User: The target is D-alanine--poly(phosphoribitol) ligase subunit 2 from Chloroflexota.

Target sequence: MSDWNATRDTIRDFLLTKLIRNPRLKLGDTDPLITGGLIDSFSLVEVQLFIEEKYGFRPADIDMTVETMDTLKQMVDYVEANRPQ

Starting minibinder: SLTLAERRFYYYYRFIRGAYERGELDPVLTEEQAESFIRYLEDVRREYGDDPEIVEKAEELIRILEEWLRERRRARQ

Co-folded model of the target and the binder:
Amino acid sequence: MSDWNATRDTIRDFLLTKLIRNPRLKLGDTDPLITGGLIDSFSLVEVQLFIEEKYGFRPADIDMTVETMDTLKQMVDYVEANRPQ
Amino acid sequence: SLTLAERRFYYYYRFIRGAYERGELDPVLTEEQAESFIRYLEDVRREYGDDPEIVEKAEELIRILEEWLRERRRARQ
């Protein structure tokens, strides 16, 4: 749990600077990213790559969907559940 | 052993190829994205011209995206 906020901040900064390209945007943990039009589902490839490079595990292709990755919280929960111990 | 650029290409290849196999390109692509991605694939083919696996896969994706674009443009007429 103590690392959840650090991971959230890391992924939020990635989303804002590399995908949304608006670092001033106030992005809440449960704001809809794809269904809210901030990123598209094609951008999930970049999320997948970032997670692998940053956290050292390859996210499964089947997990990279709108249903599972539409919010910052979903991405962070996924990383924390799957990162190497 | 793969560089970041090579890994990115293979991730995109699996994403597009998988969506194509499932008949699900329409919900994941706009025409603008397909056009932009074709340009990216042309750059990949040029930059990695000595790697026949990458060239073959880039050409496959270009064919998939070009056919998809033709079908969407025809459907709008």

All structures and outcomes here are predictions, with no experiment behind them.

What does Arg8→His + Tyr11→Ile + Arg14→Tyr do to the binder?

Advisor: The mutant ranks far lower than the starting design, with no reliable binding mode. In the starting binder's first helix, Arg8 and Arg14 form salt bridges with target Glu46 and Asp61. Tyr11 lies against the target's Gln48, Leu49 and Arg58 and hydrogen-bonds to its Glu52. The replacements give up both positive charges and that hydroxyl, so the cause could be any of them.

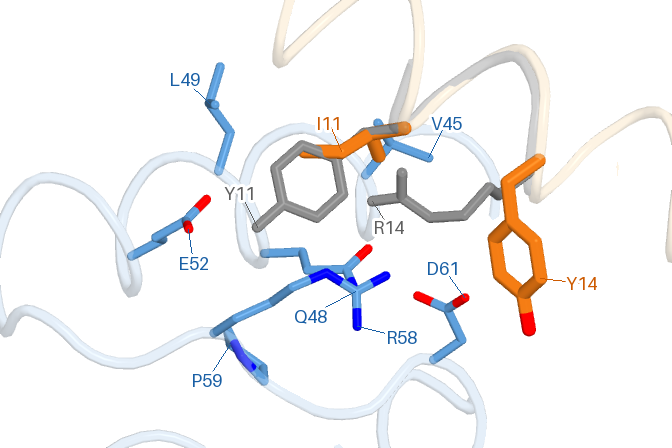
Tyr11→Ile and Arg14→Tyr on the earlier pose, near target Leu49, Glu52, Arg58 and Asp61, with old side chains gray, new ones orange and target residues blue. Dashes in these pictures mark polar contacts in a single prediction; the text goes by what most predictions agree on, which may be fewer bonds.

User: What about Pro27→Val + Leu29→Glu?

Advisor: The predicted effect is positive, and this becomes the current lead. In this binder loop, Pro27 only grazes target Ser41, while Leu29 rests on target Phe42. Val27 now makes a backbone hydrogen bond to Ser41, and Glu29 bonds to that serine's side chain and backbone. Binder Val28 and Gln33 pick up contact with Phe42, and Tyr11 gains a hydrogen bond to target Arg58. Better loop anchoring is a plausible reason, though neither replacement is tested alone.

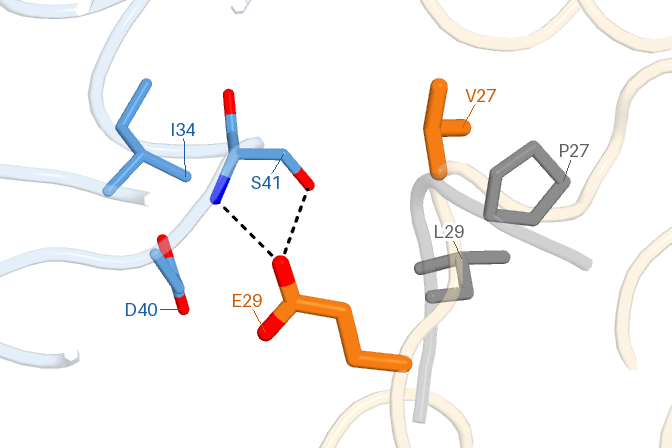
Leu29→Glu and Pro27→Val near target Asp40 and Ser41, with the old binder laid onto the new pose.

User: How does Arg7→Lys + Arg14→His + Glu21→Leu compare with the current lead?

Advisor: It ranks about level, so it is not kept. Arg7 pairs with target Glu52 and Glu53; Lys7 retains the Glu52 bridge and the contact with target Leu49. His14 gives up the bridge to target Asp61, but also removes a positive charge near target Arg58, which may compensate. Neither residue at binder position 21 steadily touches the target.

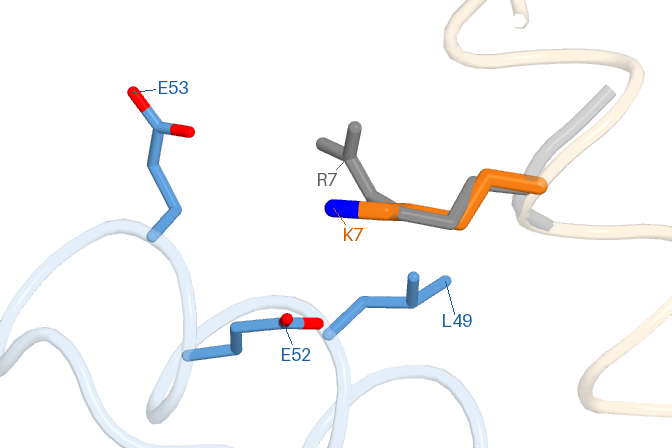
Arg7→Lys beside target Leu49, Glu52 and Glu53.

User: And Tyr12→His + Arg14→Trp + Glu29→Gln?

Advisor: The calculation strongly disfavors it. Tyr12 spans target Phe42, Val45 and Glu46 and hydrogen-bonds to that glutamate, whereas the smaller His12 reaches only Val45. Trp14 hardly meets target Asp61, and Gln29 bonds only to the backbone of target Ser41. Binder Phe15 also loses Phe42, so poorer coverage of that ring may contribute.

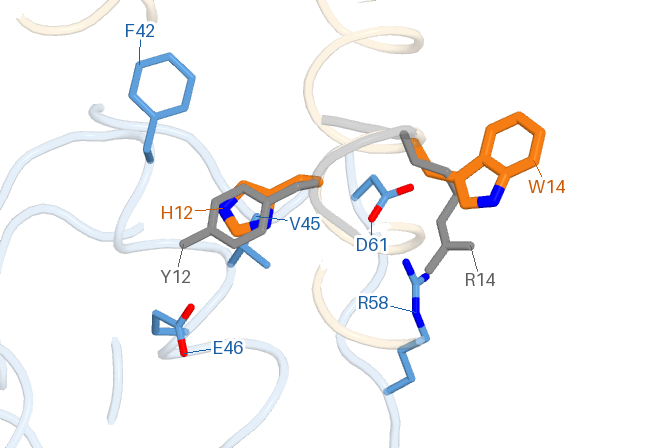
Tyr12→His and Arg14→Trp with target Phe42, Val45, Glu46 and Asp61.

User: What happens with Tyr12→Trp + Phe15→Met + Phe37→Ile?

Advisor: This is expected to be a much weaker binder, and its placement is uncertain. In the current lead, all three original rings contact target Phe42, with Tyr12 and Phe15 also covering target Val45. The new side chains remain hydrophobic, suggesting that shape matters here as well as oiliness.

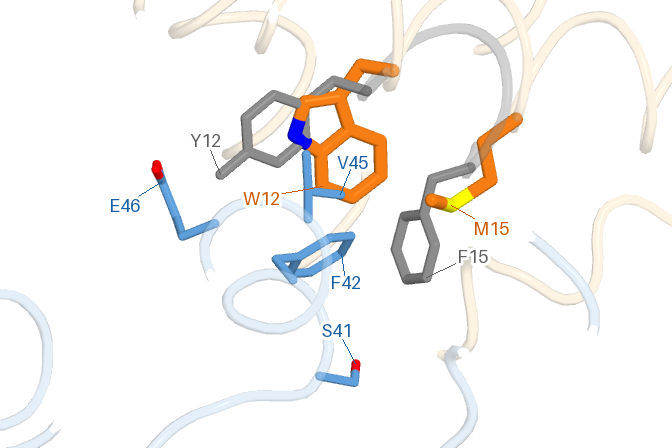
Tyr12→Trp and Phe15→Met near target Phe42, Val45 and Glu46.

User: How does Arg8→Pro + Glu29→Asp + Phe37→Ile fare?

Advisor: It is far inferior by the score and has no dependable pose. Proline cannot reproduce Arg8's salt bridge to target Glu46, and it tends to disrupt helices. Asp29 has less reach than the glutamate that bonds to target Ser41, while Ile37 removes a ring from beside target Phe42. Their separate effects are unknown.

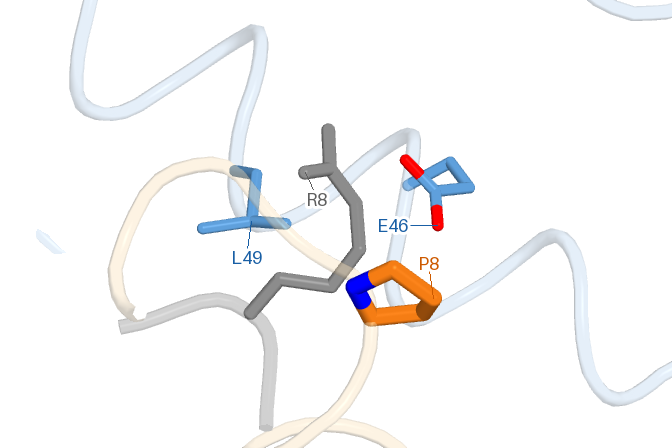
Arg8→Pro on the earlier pose, beside target Glu46 and Leu49.

User: What comes of Arg8→Trp + Tyr12→Asn + Phe15→Val?

Advisor: The predicted effect is strongly negative, with no trustworthy docking. Arg8 and Tyr12 both make polar contacts with target Glu46, but Trp8 is uncharged and Asn12 much shorter. Together with the small Val15, Asn12 would probably also leave target Phe42 and Val45 less well covered.

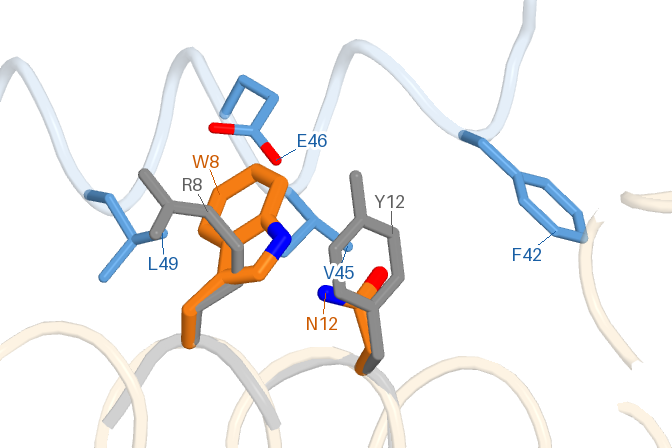
Tyr12→Asn and Arg8→Trp on the earlier pose, near target Phe42, Val45, Glu46 and Leu49.

User: And Tyr11→Glu + Phe15→Leu?

Advisor: This mutant ranks much lower, and the model cannot place it with confidence. Glu11 trades a ring lying on target Leu49 for a negative charge where tyrosine bonds to target Glu52, a likely mismatch. Leu15 offers less surface than phenylalanine to the target's Ser41, Phe42 and Val45.

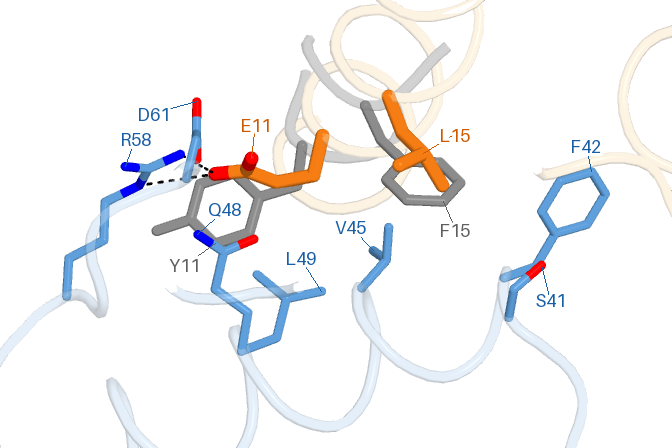
Tyr11→Glu and Phe15→Leu with target Phe42, Val45, Leu49 and Arg58.

User: What does Tyr11→Asn + Glu29→Ser do?

Advisor: It is heavily disfavored by the calculation. Asn11 keeps the hydrogen bond to target Arg58 but loses tyrosine's packing and its bond to target Glu52. Ser29 touches target Phe42 instead of bonding to Ser41. The loop's backbone bond to Ser41 passes from Val27 to Val28, and binder Val28 and Gln33 leave Phe42. Either site could account for the drop.

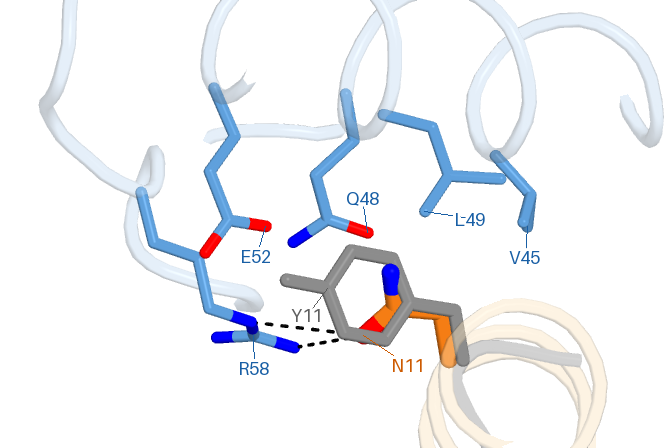
Tyr11→Asn near target Gln48, Leu49, Glu52 and Arg58.

User: How about Phe15→Arg + Val27→Pro?

Advisor: It is inferior by the score. Like phenylalanine, Arg15 lies against target Phe42 and Val45, and it adds hydrogen bonds to the target backbone at Ser41 and Met64. However, Pro27, which has no backbone NH, loses valine's bond to Ser41, and binder Tyr11 loses target Arg58. The new bonds apparently fail to make up for the other changes.

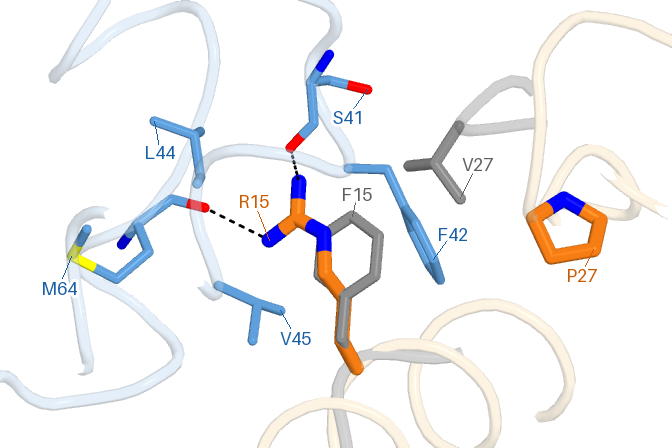
Phe15→Arg and Val27→Pro with target Ser41, Phe42, Val45 and Met64.

User: What is the effect of Arg7→Ile + Tyr12→Glu?

Advisor: A far weaker binder is expected, with no settled binding mode. Ile7 cannot form arginine's salt bridges to target Glu52 and Glu53. Glu12 removes the ring covering target Phe42 and Val45 and could repel target Glu46, tyrosine's hydrogen-bond partner.

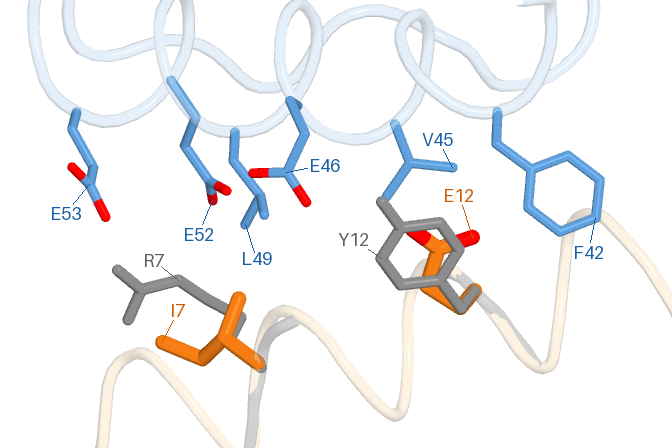
Arg7→Ile and Tyr12→Glu on the earlier pose, near target Phe42, Glu46, Glu52 and Glu53.

User: And Arg7→Glu + Arg14→Val?

Advisor: The mutant ranks far below the current lead. Glu7 replaces the salt bridges with a negative charge close to target Glu52, while Val14 merely brushes target Asp61. Since the earlier His14 mutant loses the Asp61 bridge without an overall penalty, the charge reversal is the likelier cause.

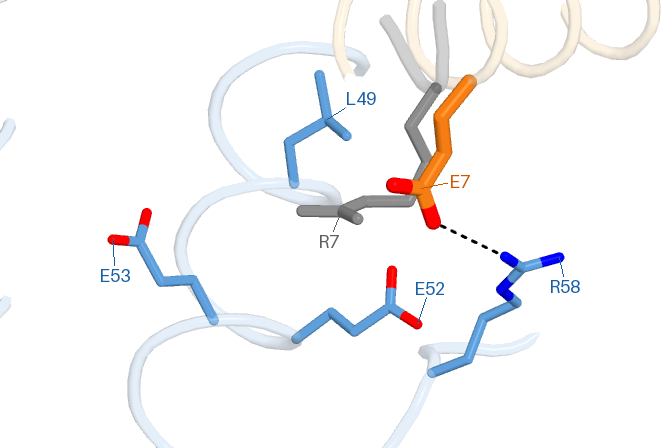
Arg7→Glu beside target Leu49, Glu52 and Glu53.

User: What about Leu4→Ile + Arg7→Lys + Ile16→Val?

Advisor: It is superior by the score and becomes the current lead, carrying the loop replacements with it. Ile4, like leucine, only skims target Leu49 and Glu53. Lys7 keeps Leu49 and the Glu53 bridge but drops the one to Glu52, and Val16 touches target Phe42 as isoleucine does. Binder Tyr11 loses its hydrogen bond to target Arg58. These contacts do not explain the gain.

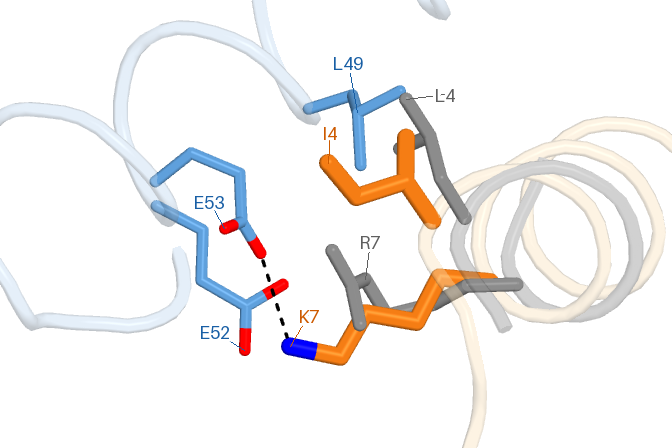
Arg7→Lys and Leu4→Ile near target Leu49, Glu52 and Glu53.

User: How does Tyr11→Gln + Arg14→Tyr compare?

Advisor: The predicted effect is sharply negative, leaving no credible pose. Glutamine can hydrogen-bond but lacks the flat ring that Tyr11 sets against target Gln48, Leu49 and Arg58. Tyr14 cannot form a salt bridge with target Asp61. Every mutant lacking Tyr11 falls steeply, which points to that ring, although each carries other replacements.

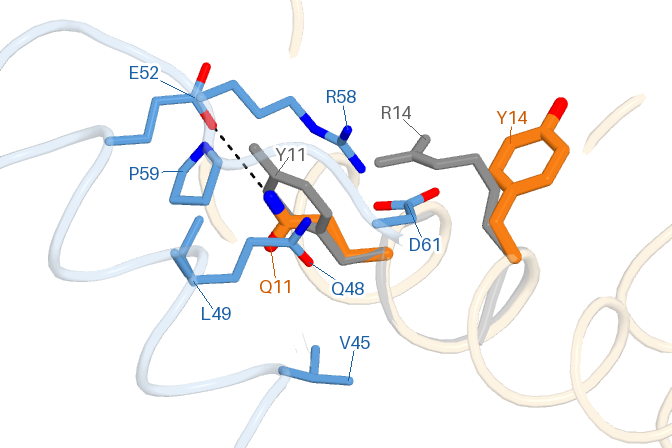
Tyr11→Gln and Arg14→Tyr with target Leu49, Glu52, Arg58 and Asp61.

User: What happens with Phe9→Val + Arg14→His + Glu53→Asp, all on the binder?

Advisor: The calculation disfavors it by a wide margin and yields no reliable complex. Binder Phe9 and Glu53, in the first and third helices, have no steady target contacts. Arg14 pairs with target Asp61, but His14 appears tolerated in an earlier mutant. The interface gives no clear answer; valine and aspartate both suit helices less well and might unsettle the fold.

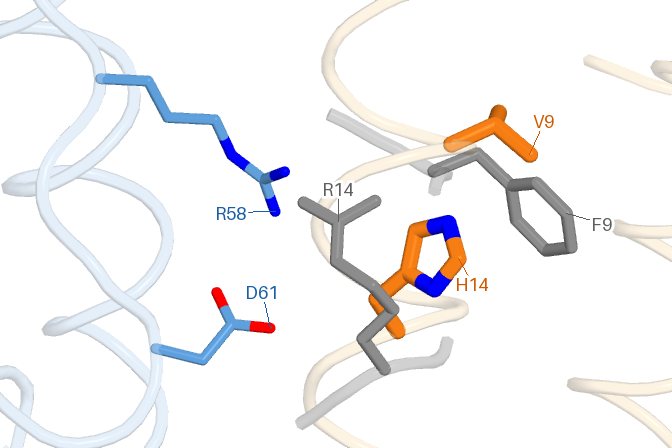
Arg14→His and Phe9→Val, with target Arg58 and Asp61.

User: And the binder replacements Arg14→His + Gly18→Arg + Glu42→Lys?

Advisor: The predicted effect is roughly neutral, so the current lead stays. His14 again trades away both the bridge to target Asp61 and the like-charge approach to Arg58. Arg18 reaches target Asp61 and Ile62, where glycine has no lasting contact, and binder position 42 stays off the interface. Binder Tyr11 regains its bond to target Arg58, while Lys7 loses its bridge to target Glu53. Gains and losses may cancel.

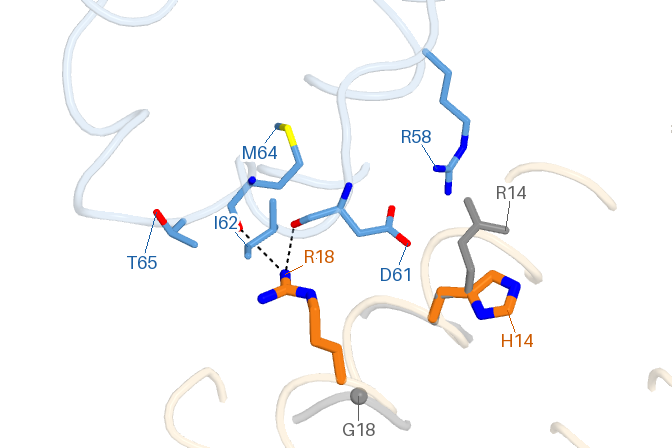
Arg14→His and Gly18→Arg near target Arg58, Asp61 and Ile62.

User: Which design is best overall?

Advisor: The one carrying Leu4→Ile + Arg7→Lys + Ile16→Val + Pro27→Val + Leu29→Glu. It ranks far above the start and has a confidently predicted interface.

Final sequence: SLTIAEKRFYYYYRFVRGAYERGELDVVETEEQAESFIRYLEDVRREYGDDPEIVEKAEELIRILEEWLRERRRARQ

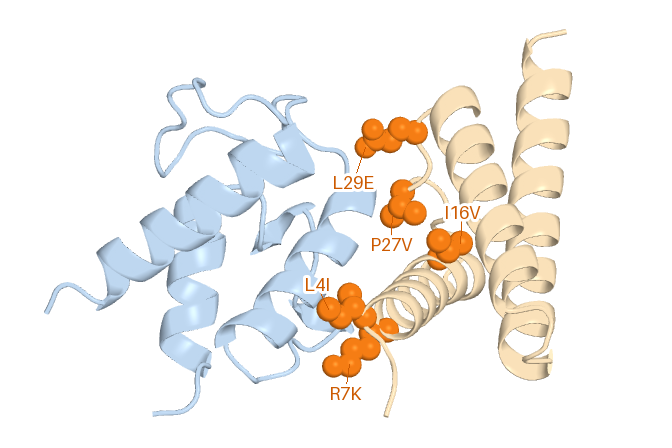
The final complex, with the target pale blue, the binder pale orange and side chains that differ from the start as orange spheres.

User: What does this target want from a binder?

Advisor: The predictions favor hydrophobic cover for target Phe42 and Val45. Binder Tyr12 and Phe15 reach both, with Val16, Val28, Gln33 and Phe37 around Phe42. They also favor tyrosines that pack and hydrogen-bond at once: Tyr11 lies on target Leu49 while bonding to Glu52, and Tyr12 bonds to target Glu46.

Long, positive side chains at binder positions 7 and 8 suit the target's Glu46, Glu52 and Glu53, with either lysine or arginine serving at 7. In the loop, the favored pair is Val27, whose backbone bonds to target Ser41, and Glu29, although Glu29's own bonds are not among the final model's steady contacts. Position 14 seems less demanding, accepting histidine in some combinations.

The calculations argue against replacing the rings at binder positions 11, 12, 15 and 37, putting acids at 7, 11 or 12, or placing proline at 8 or 27. Because every mutant combines replacements, these preferences for single positions remain inferences.